User: A phenylalanine in a target loop, with a leucine nearby, gives this site a greasy patch among polar residues. The target is a LexA repressor DNA-binding domain-containing protein from Ruminococcus sp.: MELDKIDTQIVNTLIEYSNSNISPSMREIQKNTDCQSLSTIHKHCNSLAEKGILEKPDNQKRTIKLAKTKSRIIPLVNFEKYCKNFLDMDCILGFISWTPDRDEYEYPLFAVKATDDYNDIIHKNDIVIAENTFKDGKDYYIEEKQNKLYFTDKHSLKCIGRIISVIKYM

The starting nanobody, numbered sequentially rather than by an antibody scheme, is: QVQLVESGGGLVQAGGSLRLSCAASGSLDSFLSVGWYRQAPGKERELVAAIRVPNDGLYYADSVKGRFTISRDNAKNTVYLQMNSLKPEDTAVYYCAAYDGELSIYYWGQGTQVTVSS

Folding the sequences together gives this model.
């Protein structure tokens, strides 16, 4: 899914707010974009709603949200440039649509594309969905080393996310 | 280079409390994560508690959950480990650590001894 810069900033804002089960105001959206005009933000949101990417019901405050009741739109993050903040435009390559196995996650979700074969589970071009947390699981974790992505079954300060799912391609 | 200086270790009776402090020479916001490791004699070093700096996500090892609390004070560039209900099994050298994700470097403190007597 490829969006222009302002649309990407809007969608990322909605992702962040939806992880907290809230909807932003139009001013909060505008503050998270490079756009200085609320009317331009409204125009972008209307266009995104016509495309089915978000829902903008009525002109009531805090009702705008991402479309699709079960699927989430998750940022696909570029780990060639290590980024501490997933809202950083330099880190977001795009977005994926993913249907979670449960309704709630405590921390924001993100995705990375595996650039190599790492183990028996994660192969090149797989999309790895992760929760941005240290929280324990029985699965693997994403860690950073020398500005590259690695996968491990051990906790350390290098961990940037807990792996939830792996999407296989070809 | 970043330096980490620990304080607050010592001898305490079982059931007691200690608070470890780790003062950083630079901003904590420059790290991916900060936390505390410990190493008992003859054992491997283990991660005890950690803060993921961008979103303040917390980690605790199962052996310390409910008893230890990690926190930070950005104004003082300091990380704390409040250790309550201490057990003899908590006896170890505790190391403050920080990981710089941009440089791919760990920074370590010198370690502070915590000894819990029966």
């Amino acid at each position: 899914m490829e969006l222009d810069k302002i649309d990407t900033q809007i969608v990322n804002t909605l992702i962040e707010y939806s992880n907290s089960n809230i909807s932003p105001s139009m001013r909060e959206i505008q503050k998270n974009t490079d756009c200085q005009s609320l009317s331009t933000i409204h125009k972008h949101c209307n266009s995104l709603a016509e495309k089915g990417i978000l829902e903008k019901p009525d002109n009531q405050k805090r009702t705008i949200k991402l479309a699709k009741t079960k699927s989430r739109i998750i940022p696909l993050v570029n780990f060639e440039k290590y980024c501490k903040n997933f809202l950083d435009m330099d880190c977001i390559l795009g977005f994926i649509s993913w249907t979670p196995d449960r309704d709630e996650y405590e921390y924001p979700l993100f995705a990375v594309k595996a650039t190599d074969d790492y183990n028996d589970i994660i192969h090149k071009n797989d999309i790895v969905i992760a929760e941005n947390t240290f929280k324990d699981g029985k699965d693997y974790y994403i860690e950073e080393k020398q500005n590259k992505l690695y996968f491990t079954d051990k906790h350390s300060l290098k961990c940037i996310g807990r792996i939830i799912s792996v999407i296989k391609y070809m | 280079q970043v330096q980490l200086v620990e304080s607050g270790g010592g001898l305490v009776q079982a059931g007691g409390s200690l608070r470890l402090s780790c003062a950083a020479s630079g901003s904590l916001d420059s790290f991916l994560s900060v936390g505390w490791y410990r190493q008992a004699p003859g054992k491997e070093r283990e991660l005890v508690a950690a803060i993921r700096v961008p979103n303040d996500g917390l980690y605790y090892a199962d052996s310390v959950k409910g008893r230890f609390t990690i926190s930070r004070d950005n104004a003082k560039n300091t990380v704390y480990l409040q250790m309550n209900s201490l057990k003899p099994e908590d006896t170890a050298v505790y190391y403050c650590a920080a990981y710089d994700g941009e440089l791919s470097i760990y920074y370590w403190g010198q370690g502070t001894q915590v000894t819990v007597s029966s």

Advisor: All structures and binding outcomes here are computed, not measured.

User: Say we engineer serine 30 to tyrosine, arginine 52 to tyrosine and asparagine 55 to histidine into the binder. Gain, loss, or no real change?

Advisor: A predicted gain, so all three carry forward. In CDR2, Tyr52 keeps arginine's hydrogen bond to target Asn132 and its packing on Phe134 and Ile160, while His55 adds packing on target Tyr107 and Pro108. Rings may suit these nonpolar surfaces, though no replacement is isolated. Position 30 still only grazes the target.

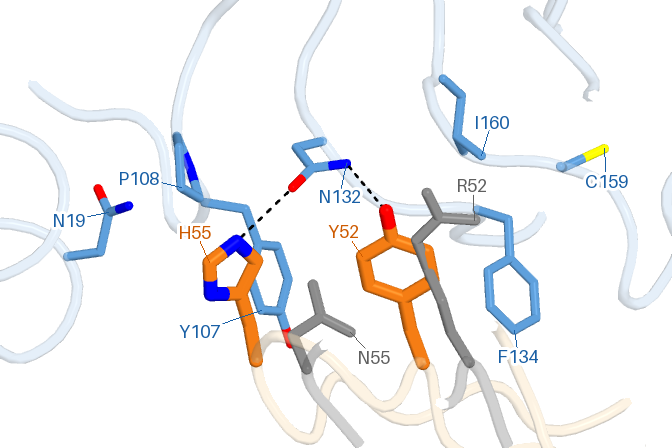
Arginine 52 to tyrosine and asparagine 55 to histidine near target Asn132 and Phe134, with old side chains gray, new ones orange and target residues blue. Dashes in these pictures mark polar contacts in a single prediction; the text goes by what most predictions agree on, which may be fewer bonds.

User: Does the variant with leucine 32 to methionine, serine 33 to isoleucine and tyrosine 99 to tryptophan outperform the running best?

Advisor: No, it is predicted to underperform badly, with no reliable pose. Binder Ser33 and Tyr99 both lie against target Leu157, where extra bulk may not fit.

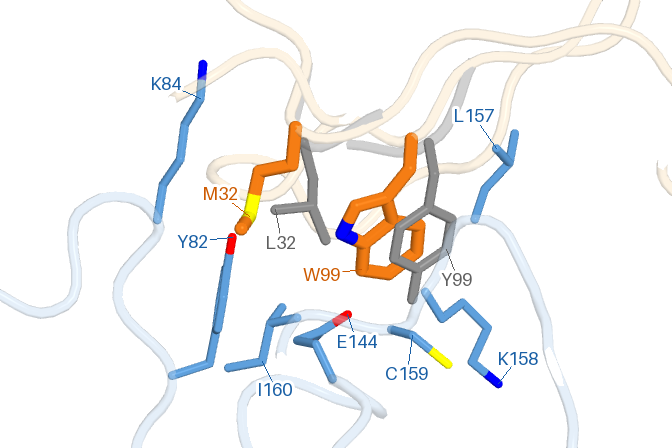
Leucine 32 to methionine and tyrosine 99 to tryptophan, overlaid on the earlier pose near target Tyr82 and Leu157.

User: Would leucine 32 to isoleucine, serine 33 to leucine and tyrosine 99 to isoleucine make the binder better?

Advisor: Probably not; it looks far worse and cannot be placed confidently. The hydroxyls available for bonding to target Leu157's backbone and Glu144 are gone, which may matter.

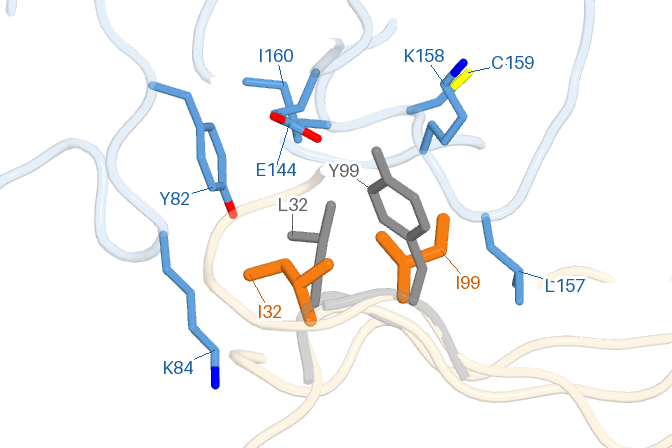
Leucine 32 and tyrosine 99 to isoleucine, overlaid on the earlier pose near target Glu144 and Leu157.

User: What happens with tyrosine 30 to histidine, tyrosine 52 to glutamate and tyrosine 59 to lysine?

Advisor: Binding probably deteriorates sharply, and no trustworthy pose emerges. Binder Tyr52 and Tyr59 both cover target Phe134, which these charged chains presumably cover poorly.

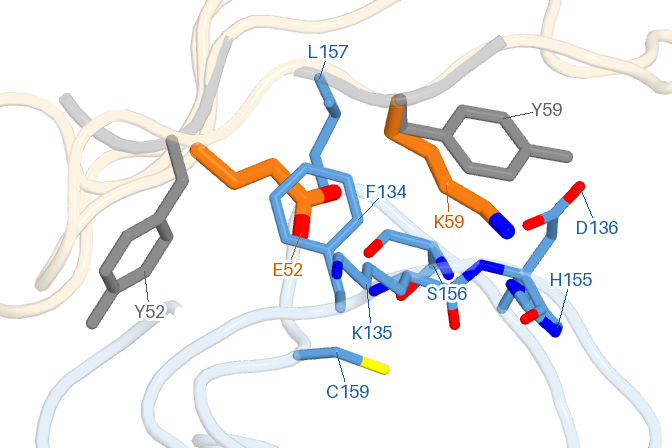
Tyrosine 59 to lysine and tyrosine 52 to glutamate, overlaid on the earlier pose near target Phe134 and Asp136.

User: Are tyrosine 52 to asparagine, glycine 57 to arginine and leucine 58 to threonine a predicted improvement?

Advisor: No, a large predicted step backward. Binder Arg57 reaches target Tyr107 and Pro108, but His55 leaves Tyr107, and the shorter Asn52 holds no lasting contact.

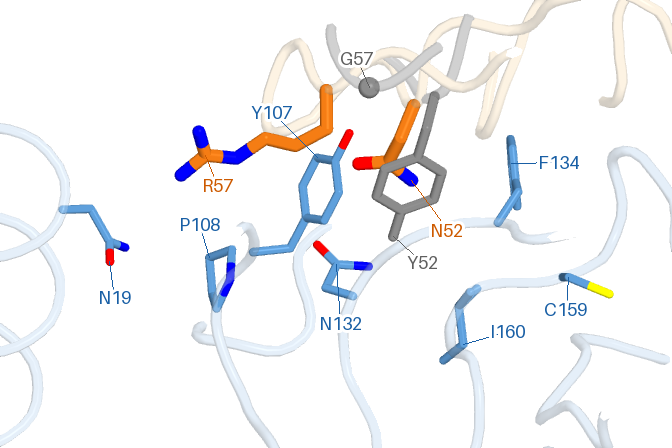
Tyrosine 52 to asparagine and glycine 57 to arginine near target Tyr107 and Asn132.

User: Say we introduce tyrosine 30 to aspartate, leucine 32 to isoleucine and leucine 58 to arginine. Gain or loss?

Advisor: A predicted gain, making this the running best. In CDR1, Ile32 keeps leucine's packing on target Tyr82 and Ile160 and trades Lys158 for Glu144. Binder Asp30 and Arg58 only brush target Lys84 and Asp136 respectively. Their opposite charges might help, but the contacts don't settle the cause.

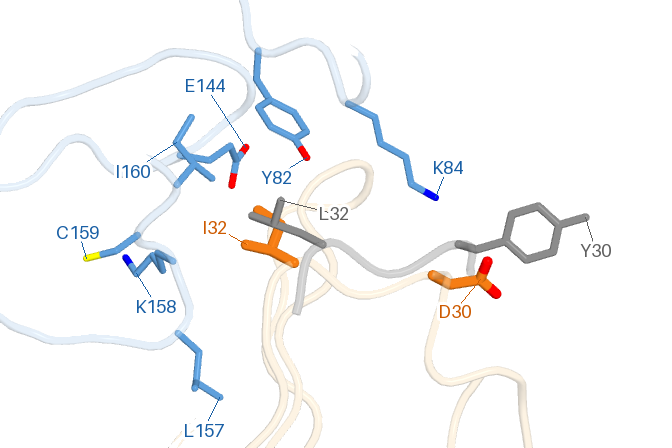
Leucine 32 to isoleucine and tyrosine 30 to aspartate near target Tyr82, Lys84 and Ile160.

User: Do isoleucine 32 to leucine, tyrosine 52 to aspartate and histidine 55 to arginine outperform that?

Advisor: No, they are predicted to fall far short. Binder Leu32 retains only target Ile160, Asp52 only Phe134, and Arg55 only Asn132. The thinner packing is a plausible cause.

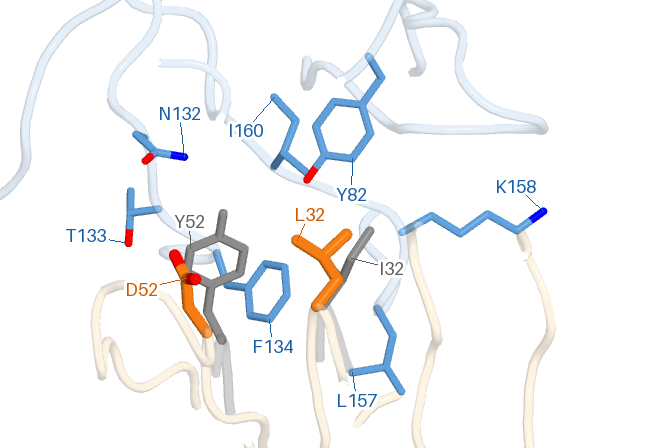
Isoleucine 32 to leucine and tyrosine 52 to aspartate near target Phe134 and Ile160.

User: Would isoleucine 32 to valine, tyrosine 52 to threonine and tyrosine 59 to histidine help?

Advisor: Probably not; the variant looks worse. Binder Val32 still meets target Tyr82 and Ile160, and His59 hydrogen-bonds to Asp136 instead of His155. Thr52, however, seems too short to reach Phe134 or Ile160.

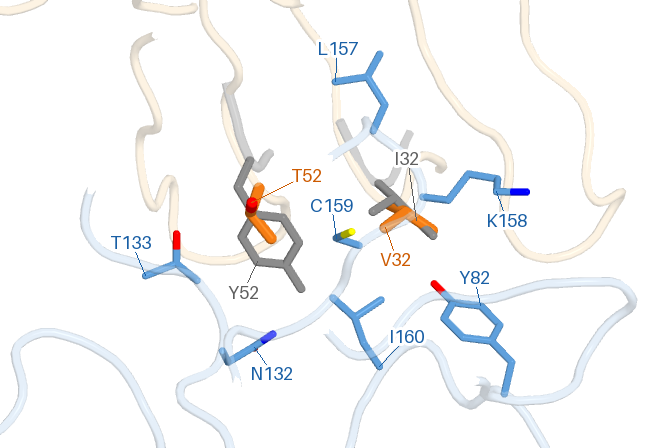
Isoleucine 32 to valine and tyrosine 52 to threonine near target Tyr82, Asn132 and Ile160.

User: What happens with aspartate 56 to glutamine, arginine 58 to asparagine and tyrosine 59 to methionine?

Advisor: Binding probably deteriorates. Binder positions 56 and 58 remain peripheral. Met59 keeps packing on target Phe134 and His155 but lacks tyrosine's hydrogen bond to His155 and its contact with Lys135 and Asp136. Binder Leu47 also loses packing.

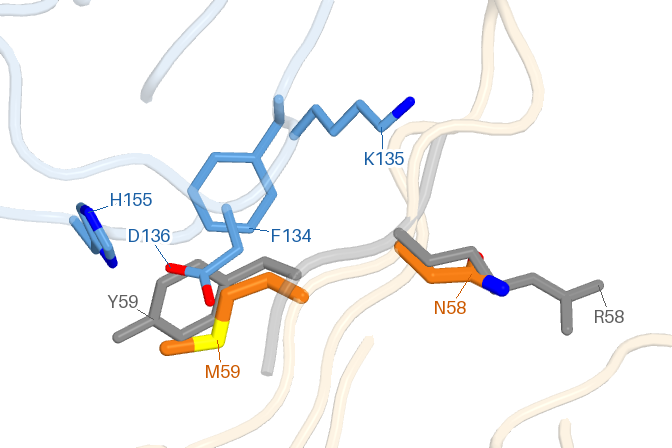
Tyrosine 59 to methionine and arginine 58 to asparagine near target Phe134, Asp136 and His155.

User: Is the variant with isoleucine 32 to valine, tyrosine 52 to histidine and alanine 98 to phenylalanine an improvement?

Advisor: No, a predicted step backward. Binder His52 preserves most of tyrosine's contacts, but Val32 holds only target Tyr82. Ala98 grazes target Leu157, and the larger Phe98 finds no stable partner.

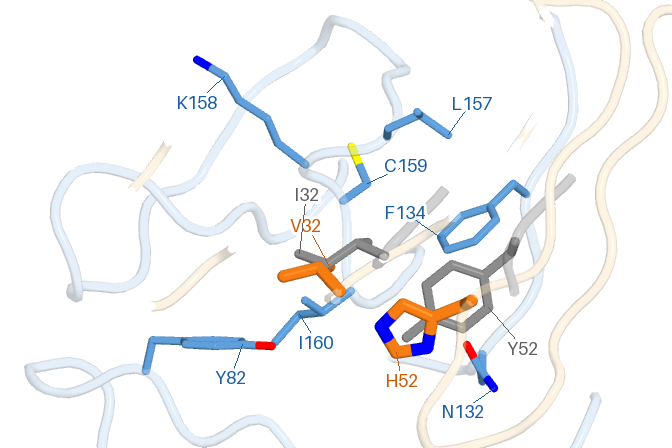
Tyrosine 52 to histidine and isoleucine 32 to valine near target Tyr82, Asn132 and Phe134.

User: Say we make serine 33 to threonine, tyrosine 52 to isoleucine and glycine 57 to proline. Gain or loss?

Advisor: A large predicted loss. Binder Thr33 adds a hydrogen bond to target Leu157's backbone, and Pro57 rests on Tyr107 and Thr133. Yet Ile52 misses target Ile160, and neither it nor His55 bonds to Asn132, so greasy contact alone may not suffice.

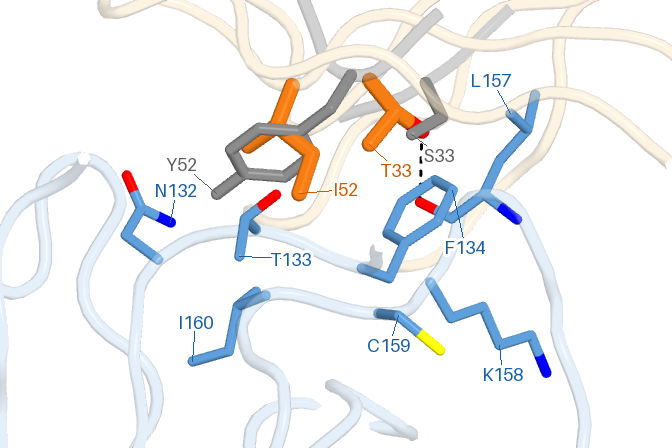
Tyrosine 52 to isoleucine and serine 33 to threonine near target Asn132, Phe134 and Leu157.

User: Do serine 33 to alanine, glycine 35 to valine and histidine 55 to arginine beat the running best?

Advisor: No, they are predicted to do far worse, with no dependable pose. Binder Val35 might crowd target Leu157, which glycine just skims, and Arg55 removes the ring lying on Tyr107 and Pro108.

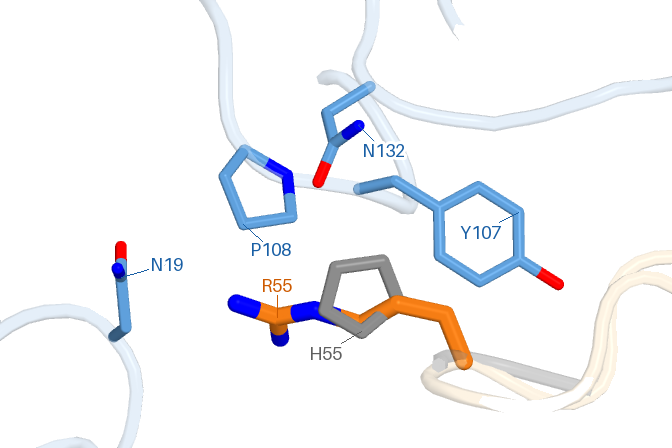
Histidine 55 to arginine, overlaid on the earlier pose near target Tyr107, Pro108 and Asn132.

User: Would tyrosine 52 to tryptophan, arginine 58 to valine and serine 104 to histidine make it better?

Advisor: Probably not; it looks far worse, and its placement is uncertain. In CDR3, Ser104 hydrogen-bonds to target Glu144 and the backbone of Gln146 and Asn147. Larger rings at 104 or 52 may not fit.

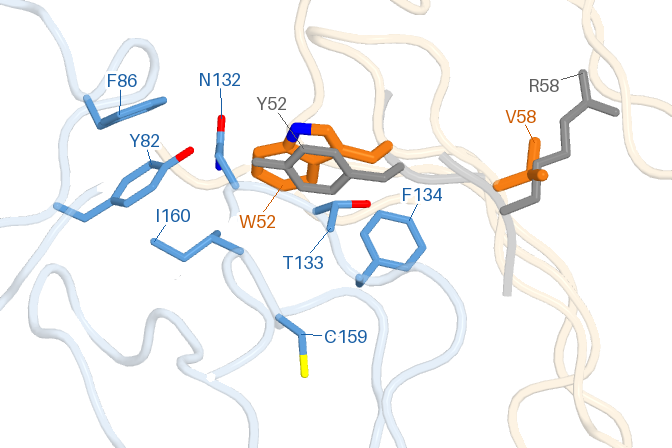
Tyrosine 52 to tryptophan and arginine 58 to valine, overlaid on the earlier pose near target Asn132 and Phe134.

User: What happens with tyrosine 52 to asparagine, histidine 55 to asparagine and arginine 58 to leucine?

Advisor: Binding probably weakens. Binder Asn52 keeps only target Phe134, while Asn55 bonds to Asn132's backbone and touches Tyr107 but loses Pro108. New contacts with target Asp136 apparently don't compensate.

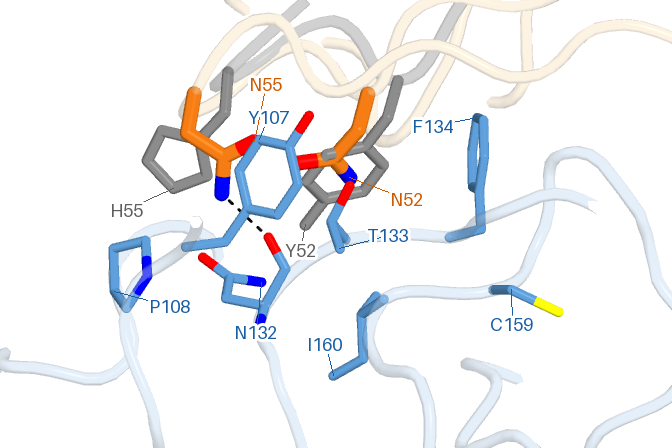
Tyrosine 52 and histidine 55 to asparagine near target Tyr107, Asn132 and Phe134.

User: Are isoleucine 32 to serine, alanine 97 to serine and tyrosine 99 to leucine an improvement?

Advisor: No, a large predicted step backward, with no credible pose. Binder Ser32 offers little nonpolar surface for target Tyr82 and Ile160, and Leu99 cannot make tyrosine's hydrogen bond to Glu144.

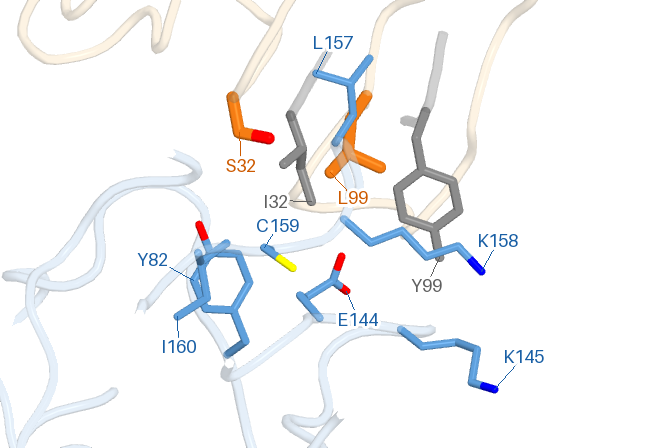
Isoleucine 32 to serine and tyrosine 99 to leucine near target Tyr82, Glu144 and Ile160.

User: Say we try aspartate 29 to glutamine, serine 33 to tyrosine and serine 104 to tryptophan. Gain or loss?

Advisor: A large predicted loss, again without a settled pose. Binder Asp29 bonds to target Lys84 through its backbone, as glutamine could, so bulky rings beside target Leu157 and Glu144 seem likelier causes.

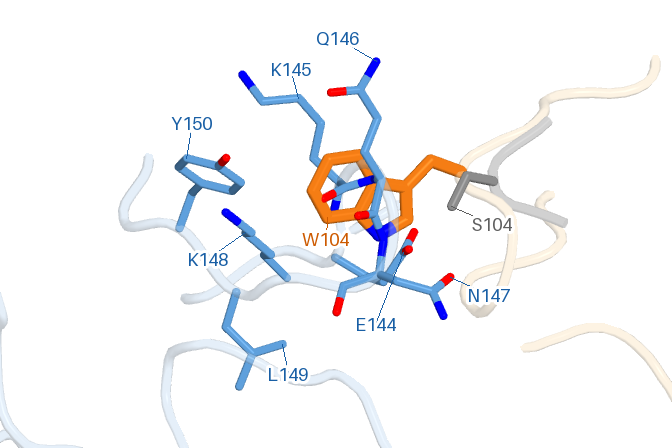
Serine 104 to tryptophan, overlaid on the earlier pose near target Glu144, Gln146 and Asn147.

User: Which design is best overall?

Advisor: The one carrying Asp30, Ile32, Tyr52, His55 and Arg58. It is predicted to bind far better than the start, with a moderately confident interface: QVQLVESGGGLVQAGGSLRLSCAASGSLDDFISVGWYRQAPGKERELVAAIYVPHDGRYYADSVKGRFTISRDNAKNTVYLQMNSLKPEDTAVYYCAAYDGELSIYYWGQGTQVTVSS

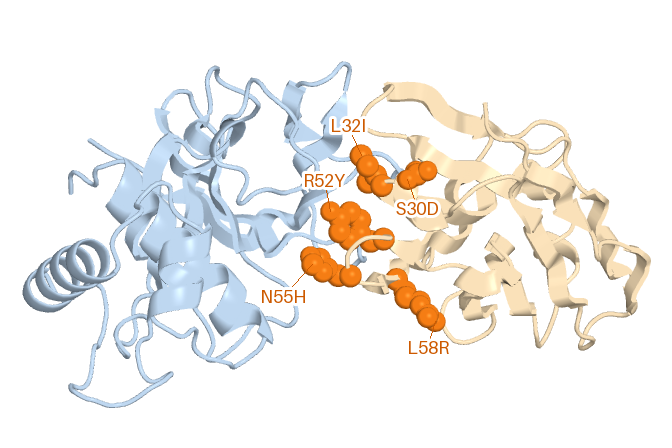
The final complex, target pale blue and binder pale orange, with side chains that differ from the start as orange spheres.

User: What does this target want from a binder?

Advisor: Replacements always come in groups, so the lessons are inferences. The predictions favor rings that both pack and hydrogen-bond: binder Tyr52 and Tyr59 around target Phe134, His55 by Asn132 and Pro108, and Tyr99 between Leu157 and Glu144. They favor a branched hydrophobe such as Ile32 against target Tyr82 and Ile160, and small serines at binder positions 33 and 104. Charges seem tolerated at the binder's peripheral positions 30 and 58. The predictions discourage giving up the tyrosines at 52, 59 or 99, placing arginine at 55, and adding bulk beside target Leu157 or Glu144.